# Reshaping an antibody against a DUF5655 protein

The target is a DUF5655 domain-containing protein from Planctomycetia, possibly just one domain of it. The antibody Fv sits on a site made of helices, strands and several loops rich in charged residues.

Target: MIIHRISGQKRKTLIEFYEPFDAQTDTAKIALPAMQEFLRRLMEIEGPELYAFTSHYRLNFVASDSHTVPVIARVIPGCTPLADGSPSPLIHVIYPPNEDVGRDDRSWPLKTAESVDDAIALLFAAFRESAFSPYNPD

Starting antibody: VH: QVQLQQSGAELVKPGASVKLSCKASGYTDDFYYMYWVKQRPGQGLEWIGEIDTEDDEVNFNEKFKSKATLTVDKSSSTAYMQLSSLTSEDSAVYYCTRNDDRFYWGQGTLVTVSA VL: DIQMTQSPASLSVSVGETVTITCRASENIIYSLAWYQQKQGKSPQLLVYAGFFLGDGVPSRFSGSGSGTQYSLKINSLQSEDFGSYYCQHYSDGPHTFGGGTKLEIK

Predicted complex (target, then binder):
């Protein structure tokens, strides 16, 4: 899949944006590398050619070189709460199911993956189901 | 390094208007969101609204929608907030803040509304 | 609008203690939450964003946790420079409301 970082965001590549700082929390040191691996593997598989931008570590897929166009799907890094077991990364995928929900992503369907492979599958399902699907001939 | 420089303190009379400025400098992306925040003396923080510096789209906290007007001059990298019909309830420090991969705050502008 | 309920409103603790401050959002905000520290007479400064990522230069004794509607800021081994006010803020779509604040006083 070819993913273009929008031209309005020049300081970092998408993978560099998710690089953890040395002093980051243990949770972030788990969640951020999972986003990097997700992006590397996504770039190696067949898929639509899209643009992306970041905001507050959210990864936003769009059809053109602008942050002002409708979002096709949004990817959000997460982590399980710390417990007596080990924490693990989560990758959340949300998308607008129809045009009527506008920009309020709180009503968007949310899916959660516990692995990069499952997150890729969720993202491609979101690309097909989104109101702004790259597979719809509008 | 990104910096947000706000305009100086204002002493104004009730019923007047004031226009506050926030100049962004340093390496920045071509677009960002500029937020405005109110803090009355000894009180908490209130989010006023945001402006998209690329398309000028504004989103407000409903409480401030008739009080504040947000604009941007992209050529000078300066955001503005105009406060209208000032009352003593508008006496506060006003911050501009921007967030992308890091969160930056201006130094604040004190507005004092006094008869 | 999403309401942020922050607790406690104030806390008096000794240097070296561990402090936990909590925020509850009225709706799921999916880690779209920041924590700020504000010292008297100063601008707020970022501590944590996206629920658990440290801001640049923030000491590792600060940590964020939570998910969904419940989030916490933890300060381990409290230092004398940690006194001040603490605020959470969500930045989900819509108005980016703040919590009511927590005043942290050193005993």
């Amino acid at each position: 899949m070819i993913i273009h970082r929008i031209s309005g965001q020049k300081r970092k590549t998408l993978i560099e944006f998710y690089e953890p700082f040395d002093a980051q929390t243990d949770t972030a040191k788990i969640a951020l590398p999972a986003m990097q691996e997700f992006l590397r593997r996504l770039m190696e598989i067949e898929g639509p050619e899209l643009y992306a931008f970041t905001s507050h570590y959210r990864l936003n897929f769009v059809a053109s070189d602008s942050h002002t166009v409708p979002v096709i799907a949004r990817v959000i890094p997460g982590c399980t709460p710390l417990a007596d077991g080990s924490p693990s990364p989560l990758i959340h995928v949300i998308y607008p199911p129809n045009e009527d929900v506008g920009r309020d992503d709180r009503s968007w369907p949310l899916k959660t993956a516990e692995s990069v492979d499952d997150a890729i599958a969720l993202l491609f399902a979101a690309f097909r189901e989104s109101a702004f699907s790259p597979y719809n001939p509008d | 390094q990104v910096q947000l420089q706000q305009s100086g303190a204002e002493l104004v009379k009730p019923g007047a208007s004031v226009k506050l400025s926030c100049k962004a400098s340093g390496y920045t992306d071509d677009f960002y969101y500029m937020y405005w925040v109110k803090q009355r003396p000894g009180q908490g923080l209130e989010w006023i609204g945001e402006i998209d510096t690329e398309d000028d789209e504004v989103n407000f906290n409903e409480k401030f929608k008739s009080k504040a007007t947000l604009t941007v001059d992209k050529s000078s990298s300066t955001a503005y907030m105009q406060l209208s019909s000032l009352t003593s309830e508008d006496s506060a420090v006003y911050y501009c803040t921007r967030n992308d991969d890091r969160f930056y705050w201006g130094q604040g502008t004190l507005v004092t509304v006094s008869a | 609008d999403i309401q942020m309920t922050q607790s406690p409103a104030s806390l008096s603790v000794s240097v070296g203690e561990t402090v936990t401050i909590t925020c509850r959002a009225s709706e799921n905000i999916i880690y779209s939450l920041a924590w700020y520290q504000q010292k008297q007479g100063k601008s707020p400064q970022l501590l944590v964003y996206a629920g658990f990522f440290l801001g640049d230069g923030v000491p590792s004794r600060f940590s964020g946790s939570g998910s969904g509607t419940q989030y916490s800021l933890k300060i381990n081994s409290l230092q004398s420079e940690d006194f001040g006010s603490y605020y959470c803020q969500h930045y989900s779509d819509g108005p980016h409301t703040f919590g009511g604040g927590t005043k942290l006083e050193i005993k």

Residues are numbered sequentially along each chain. Antibody residues are marked VH or VL, and unmarked ones belong to the target. Every structure and outcome here is a model's prediction, not a laboratory measurement. Each mutant is compared with the parent sequence, the best design so far, and only an improvement is carried forward.

## Methionine at VH 101, tyrosine at VH 102

How do methionine in place of VH Asp101 and tyrosine in place of VH Arg102, both in CDR-H3, affect engagement? It is predicted to weaken.

Methionine still touches Phe17 but cannot keep the salt bridge to Arg11, which VH Asp29 also loses. Tyrosine removes a positive charge near Lys12, apparently too little compensation.

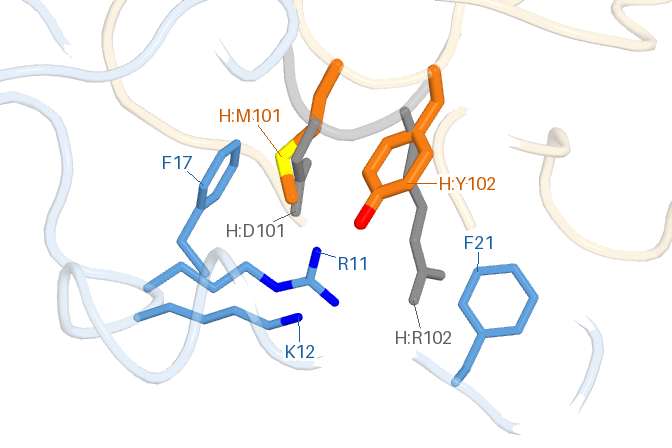
VH Met101 and Tyr102 near Arg11, Lys12 and Phe17, with old side chains gray, new ones orange and target residues blue. Only one of the repeated predictions is pictured each time, with dashes for its possible hydrogen bonds; the description keeps to bonds found in a majority of the models.

## Glutamine at VH 29

With glutamine in place of VH Asp29, is binding tightened or loosened? Neither, the model suggests.

This CDR-H1 aspartate touches Gln9, hydrogen-bonds to the Lys10 backbone and pairs with Arg11. Glutamine holds none of these steadily, so they seem dispensable.

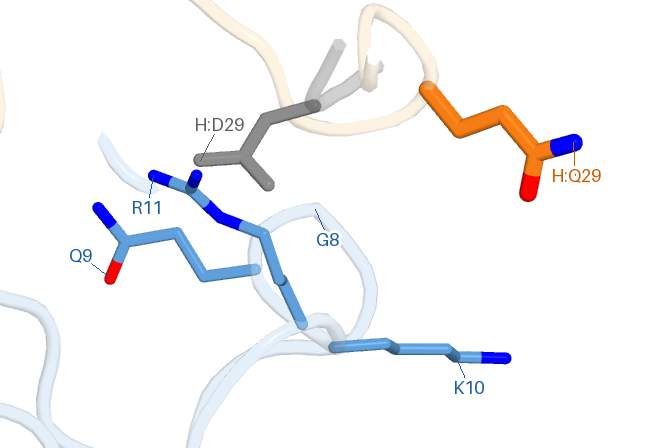
Glutamine in place of VH Asp29, near Gln9, Lys10 and Arg11.

## Valine at VH 31, isoleucine at VL 53

Would valine in place of VH Phe31 and isoleucine in place of VL Phe53 disrupt binding? No, predicted binding is about the same.

Valine gives up Ile6 and Gln9 but keeps Gly8 and His67. Isoleucine, in CDR-L2, retains only Tyr57 from a patch that includes Ala28, Leu32 and Pro77. Neither ring appears essential.

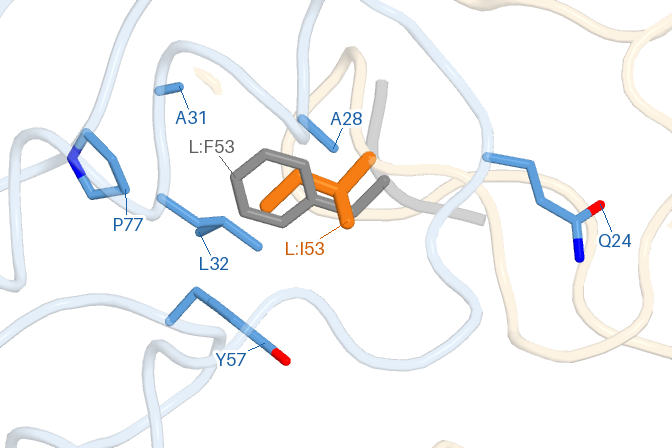
Isoleucine in place of VL Phe53, near Ala28, Leu32 and Tyr57.

## Valine at VL 30

What does valine in place of VL Ile30 do to engagement? The model expects little change.

The shorter CDR-L1 side chain loses His92 but still meets Ile76 and Leu110, which may be enough for this hydrophobic patch.

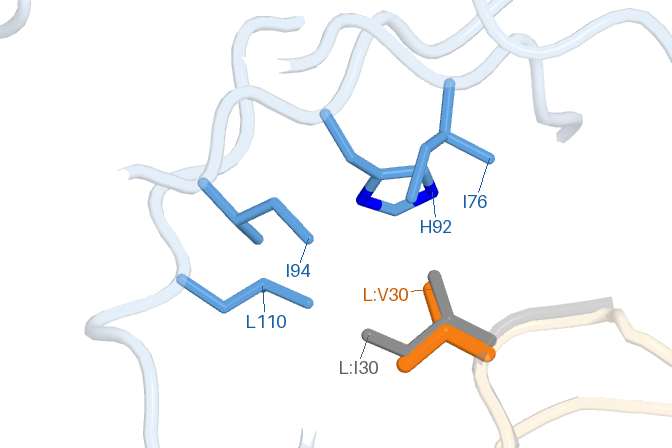
Valine in place of VL Ile30, near Ile76, His92 and Leu110.

## Tyrosine at VH 31, methionine at VL 54, glutamate at VL 93

Do tyrosine in place of VH Phe31, methionine in place of VL Leu54 and glutamate in place of VL Asp93 tighten or loosen binding? Neither, by prediction.

Tyrosine leaves the loop around Gly8 for Phe53 while keeping His67, and methionine keeps Thr25 but loses Gln24. Glutamate trades an Arg74 salt bridge for contact with Arg103, and still puts a negative charge near Asp105.

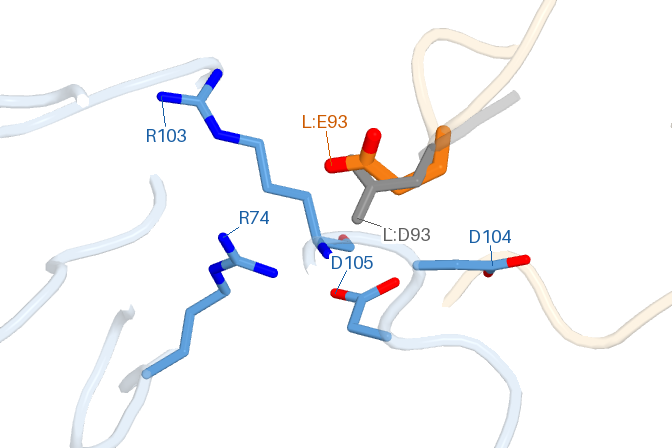
Glutamate in place of VL Asp93, near Arg74, Arg103 and Asp105.

## Tyrosine at VH 57, serine at VH 99

Would tyrosine in place of VH Glu57 and serine in place of VH Asn99 disrupt binding? No, they are predicted to enhance it, and this mutant becomes the parent sequence.

The CDR-H2 glutamate has no steady partner, whereas tyrosine lies against Arg103. Serine only grazes His56, to which asparagine hydrogen-bonds. Aromatic rings pair well with arginine, a plausible source of the gain, though the two replacements are not tested separately.

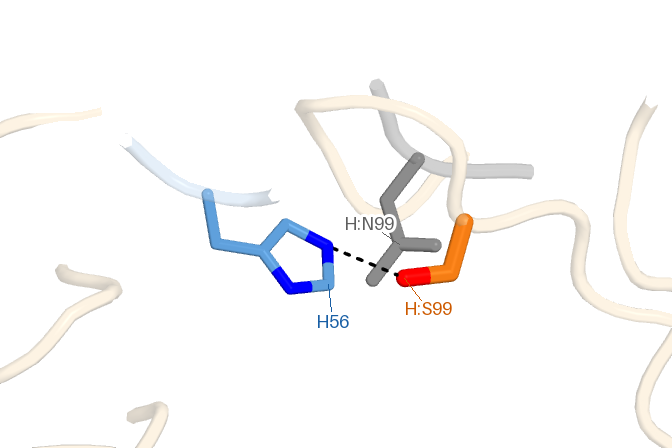
Serine in place of VH Asn99, beside His56.

## Lysine at VH 33, glutamate at VL 52

How do lysine in place of VH Tyr33 and glutamate in place of VL Phe52 affect engagement? It is predicted to become far weaker.

The phenylalanine covers Thr27, Ala28, Ala31 and Gly78. Glutamate hydrogen-bonds to Thr27 but loses that packing, and a charge probably suits this largely nonpolar surface poorly. Lysine, replacing a ring that brushes His67, finds no steady partner and may share the blame.

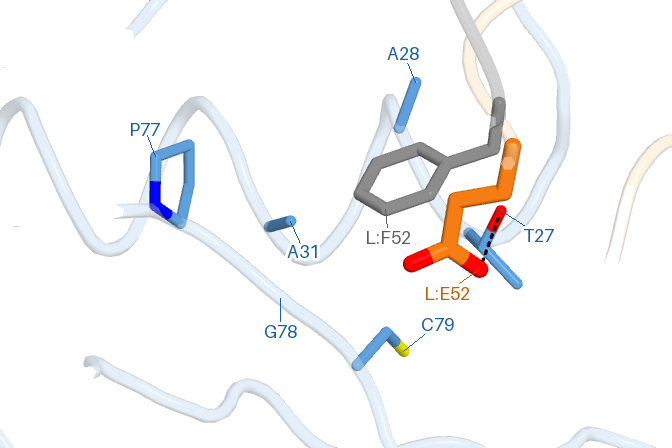
Glutamate in place of VL Phe52, near Thr27, Ala28 and Ala31.

## Valine at VH 101

With valine in place of VH Asp101, is binding tightened or loosened? Loosened, according to the model.

Valine keeps Phe17 but loses the Arg11 salt bridge and a hydrogen bond to the His56 backbone. This lone replacement suggests that, as with methionine, hydrophobic contact cannot stand in for the carboxylate.

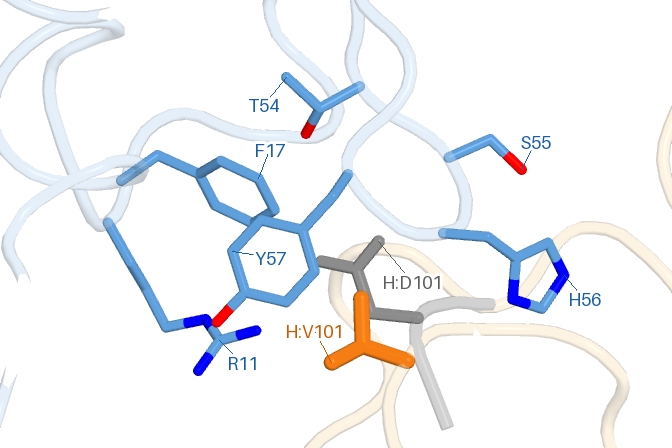
Valine in place of VH Asp101, near Arg11, Phe17 and His56.

## Arginine at VL 29, glycine at VL 32

Would arginine in place of VL Ile29 and glycine in place of VL Ser32 disrupt binding? Yes, predicted binding weakens.

Where isoleucine only skims Arg58, arginine reaches the backbones of Asp105, Arg106 and Trp108. However, glycine loses serine's hydrogen bond to Arg58, and neighboring VL Ile30 lets go of Arg58 and Ile76. The new bonds may come at the cost of how CDR-L1 sits.

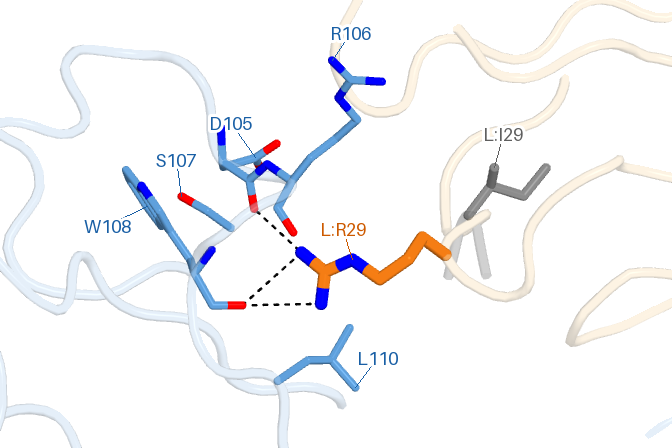
Arginine in place of VL Ile29, near Asp105, Arg106 and Trp108, with the old antibody overlaid on the new pose.

## Valine at VH 31, alanine at VH 54

What do valine in place of VH Phe31 and alanine in place of VH Glu54 do to engagement? The model expects it to weaken.

Valine loses Ile6, and alanine nearly loses glutamate's contact with His67. VH Tyr57 also leaves Arg103. Since valine was tolerated earlier, alanine is the likelier cause, though this is not isolated.

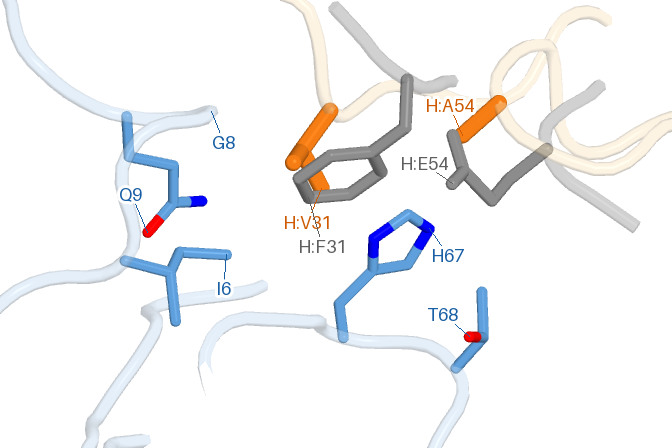
VH Val31 and Ala54 near Ile6, Gly8, Gln9 and His67.

## Valine at VH 31, isoleucine at VL 53, arginine at VL 92

Do valine in place of VH Phe31, isoleucine in place of VL Phe53 and arginine in place of VL Ser92 tighten or loosen binding? They are predicted to tighten it, and all three enter the parent sequence.

Valine and isoleucine shed Ile6 and Ala28, respectively. In CDR-L3, serine hardly reaches the target, while arginine forms a salt bridge and a backbone hydrogen bond with Asp105 and rests against Arg106. The first two replacements were neutral together in an earlier background, which points to arginine without proving it.

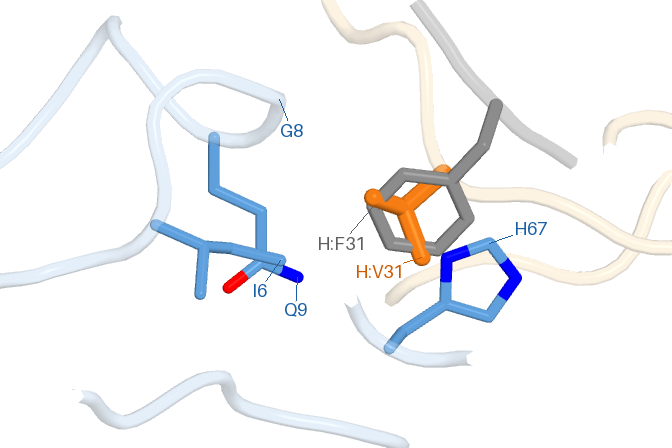
Valine in place of VH Phe31, near Ile6, Gly8, Gln9 and His67.

## Tyrosine at VH 99, asparagine at VL 49

Would tyrosine in place of VH Ser99 and asparagine in place of VL Tyr49 disrupt binding? No, it looks undisturbed in the model.

In this parent sequence, the serine hydrogen-bonds to His56, and tyrosine packs there instead. Asparagine, in the framework, keeps Tyr57 but drops His56. One ring may make up for the other.

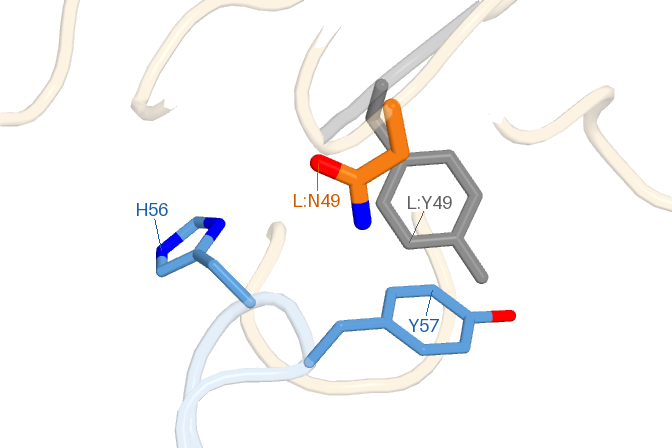
Asparagine in place of VL Tyr49, near His56 and Tyr57.

## Asparagine at VH 30, histidine at VL 28, phenylalanine at VL 54

How do asparagine in place of VH Asp30, histidine in place of VL Asn28 and phenylalanine in place of VL Leu54 affect engagement? Predicted engagement hardly changes.

VH 30 and VL 54 keep their bonds to Gly8 and Gln24, made through their own backbones. Histidine adds packing against Leu110, and phenylalanine against Ala23, Gln24 and Thr25. The contacts do not explain why this brings no gain.

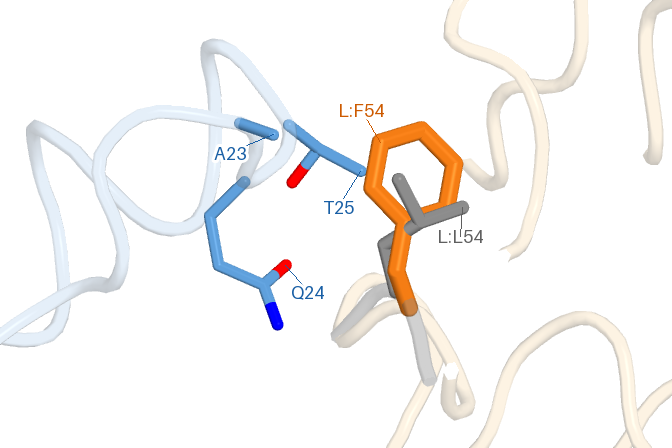
Phenylalanine in place of VL Leu54, near Ala23, Gln24 and Thr25.

## Glutamate at VH 30, isoleucine at VH 31, phenylalanine at VL 49

Do glutamate in place of VH Asp30, isoleucine in place of VH Val31 and phenylalanine in place of VL Tyr49 tighten or loosen binding? Neither, the model suggests.

Glutamate preserves the backbone bond to Gly8, while isoleucine loses valine's hold on Gly8, Gln9 and His67. Phenylalanine still meets His56 and Tyr57, so the hydroxyl seems unnecessary.

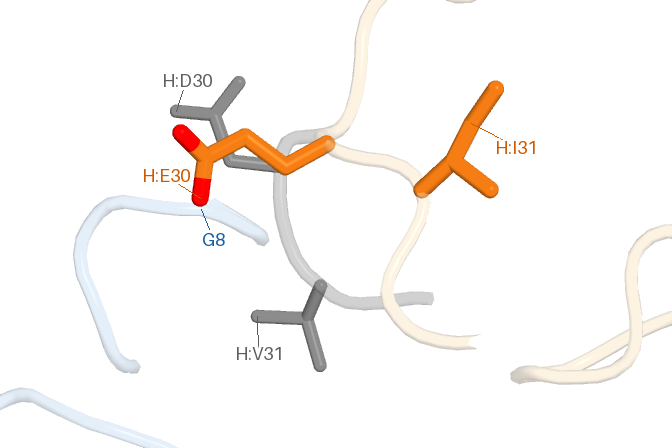
VH Glu30 and Ile31 near Gly8, with the old antibody overlaid on the new pose.

## Serine at VL 93

Would serine in place of VL Asp93 disrupt binding? No, it is predicted to enhance it, and serine joins the parent sequence.

The aspartate sits near two like charges, Asp104 and Asp105. Serine hydrogen-bonds to both and adds contact with Arg106. It probably turns repulsion into attraction, which the still acidic glutamate could not do.

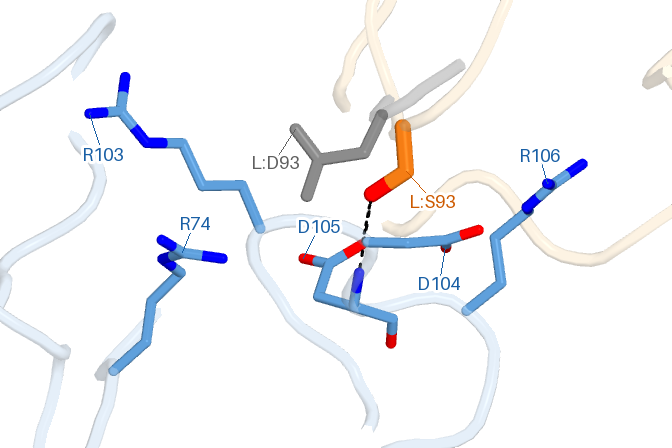
Serine in place of VL Asp93, near Asp104, Asp105 and Arg106.

## Aspartate at VH 33, threonine at VH 101, glutamine at VL 30

What do aspartate in place of VH Tyr33, threonine in place of VH Asp101 and glutamine in place of VL Ile30 do to engagement? The model expects it to become far weaker.

VH 33 loses the hydrogen bond its tyrosine now makes to Arg103. Threonine gives up the Arg11 salt bridge and a bond to Thr54, and glutamine leaves Ile76 and His92 for Leu110. Any of these could contribute.

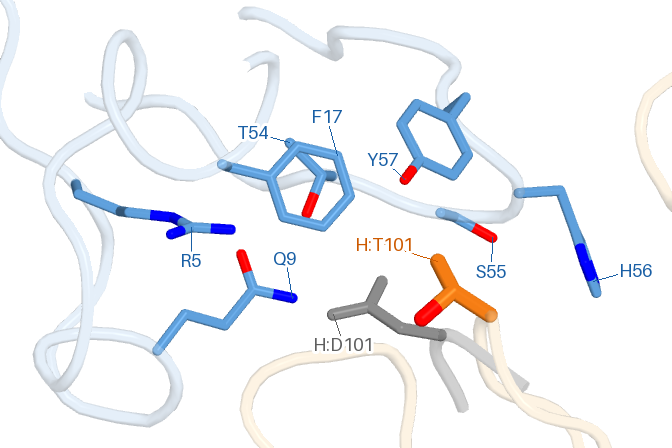
Threonine in place of VH Asp101, near Phe17, Thr54 and Tyr57.

## What this target wants

The best design carries VH Val31, Tyr57 and Ser99 with VL Ile53, Arg92 and Ser93. Its interface is confidently modelled, and it is predicted to bind far better than the starting antibody.

Final antibody: VH: QVQLQQSGAELVKPGASVKLSCKASGYTDDVYYMYWVKQRPGQGLEWIGEIDTEDDYVNFNEKFKSKATLTVDKSSSTAYMQLSSLTSEDSAVYYCTRSDDRFYWGQGTLVTVSA VL: DIQMTQSPASLSVSVGETVTITCRASENIIYSLAWYQQKQGKSPQLLVYAGFILGDGVPSRFSGSGSGTQYSLKINSLQSEDFGSYYCQHYRSGPHTFGGGTKLEIK

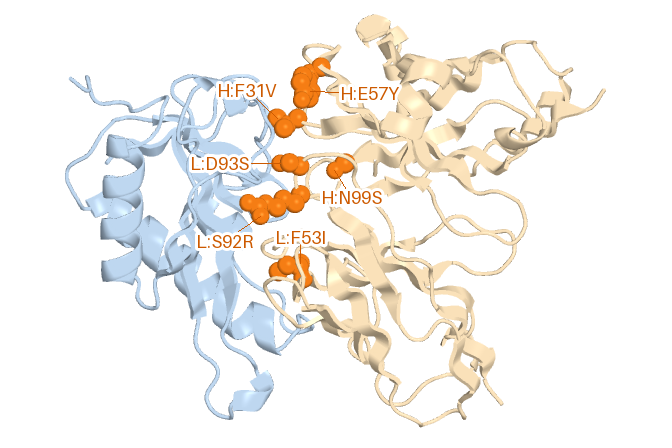
The final complex, with the target pale blue, the antibody pale orange and side chains that differ from the start as orange spheres.

The predictions favor matching each charged patch: aspartate at VH 101 for Arg11, and arginine at VL 92 with a small, neutral hydrogen-bond donor at VL 93 for Asp104 and Asp105. Less certainly, since they change only alongside other positions, they favor tyrosines at VH 33 and 57 for Arg103, phenylalanine at VL 52 for the helix around Ala28, and a branched hydrophobic residue at VL 30 for Ile76.

VH 29, 30, 31 and 99 and VL 49, 53 and 54 appear more forgiving. The predictions argue against removing the VH 101 carboxylate or keeping an acid at VL 93. They also caution against charges at VH 33 or VL 52, alanine at VH 54, and pairing arginine at VL 29 with glycine at VL 32.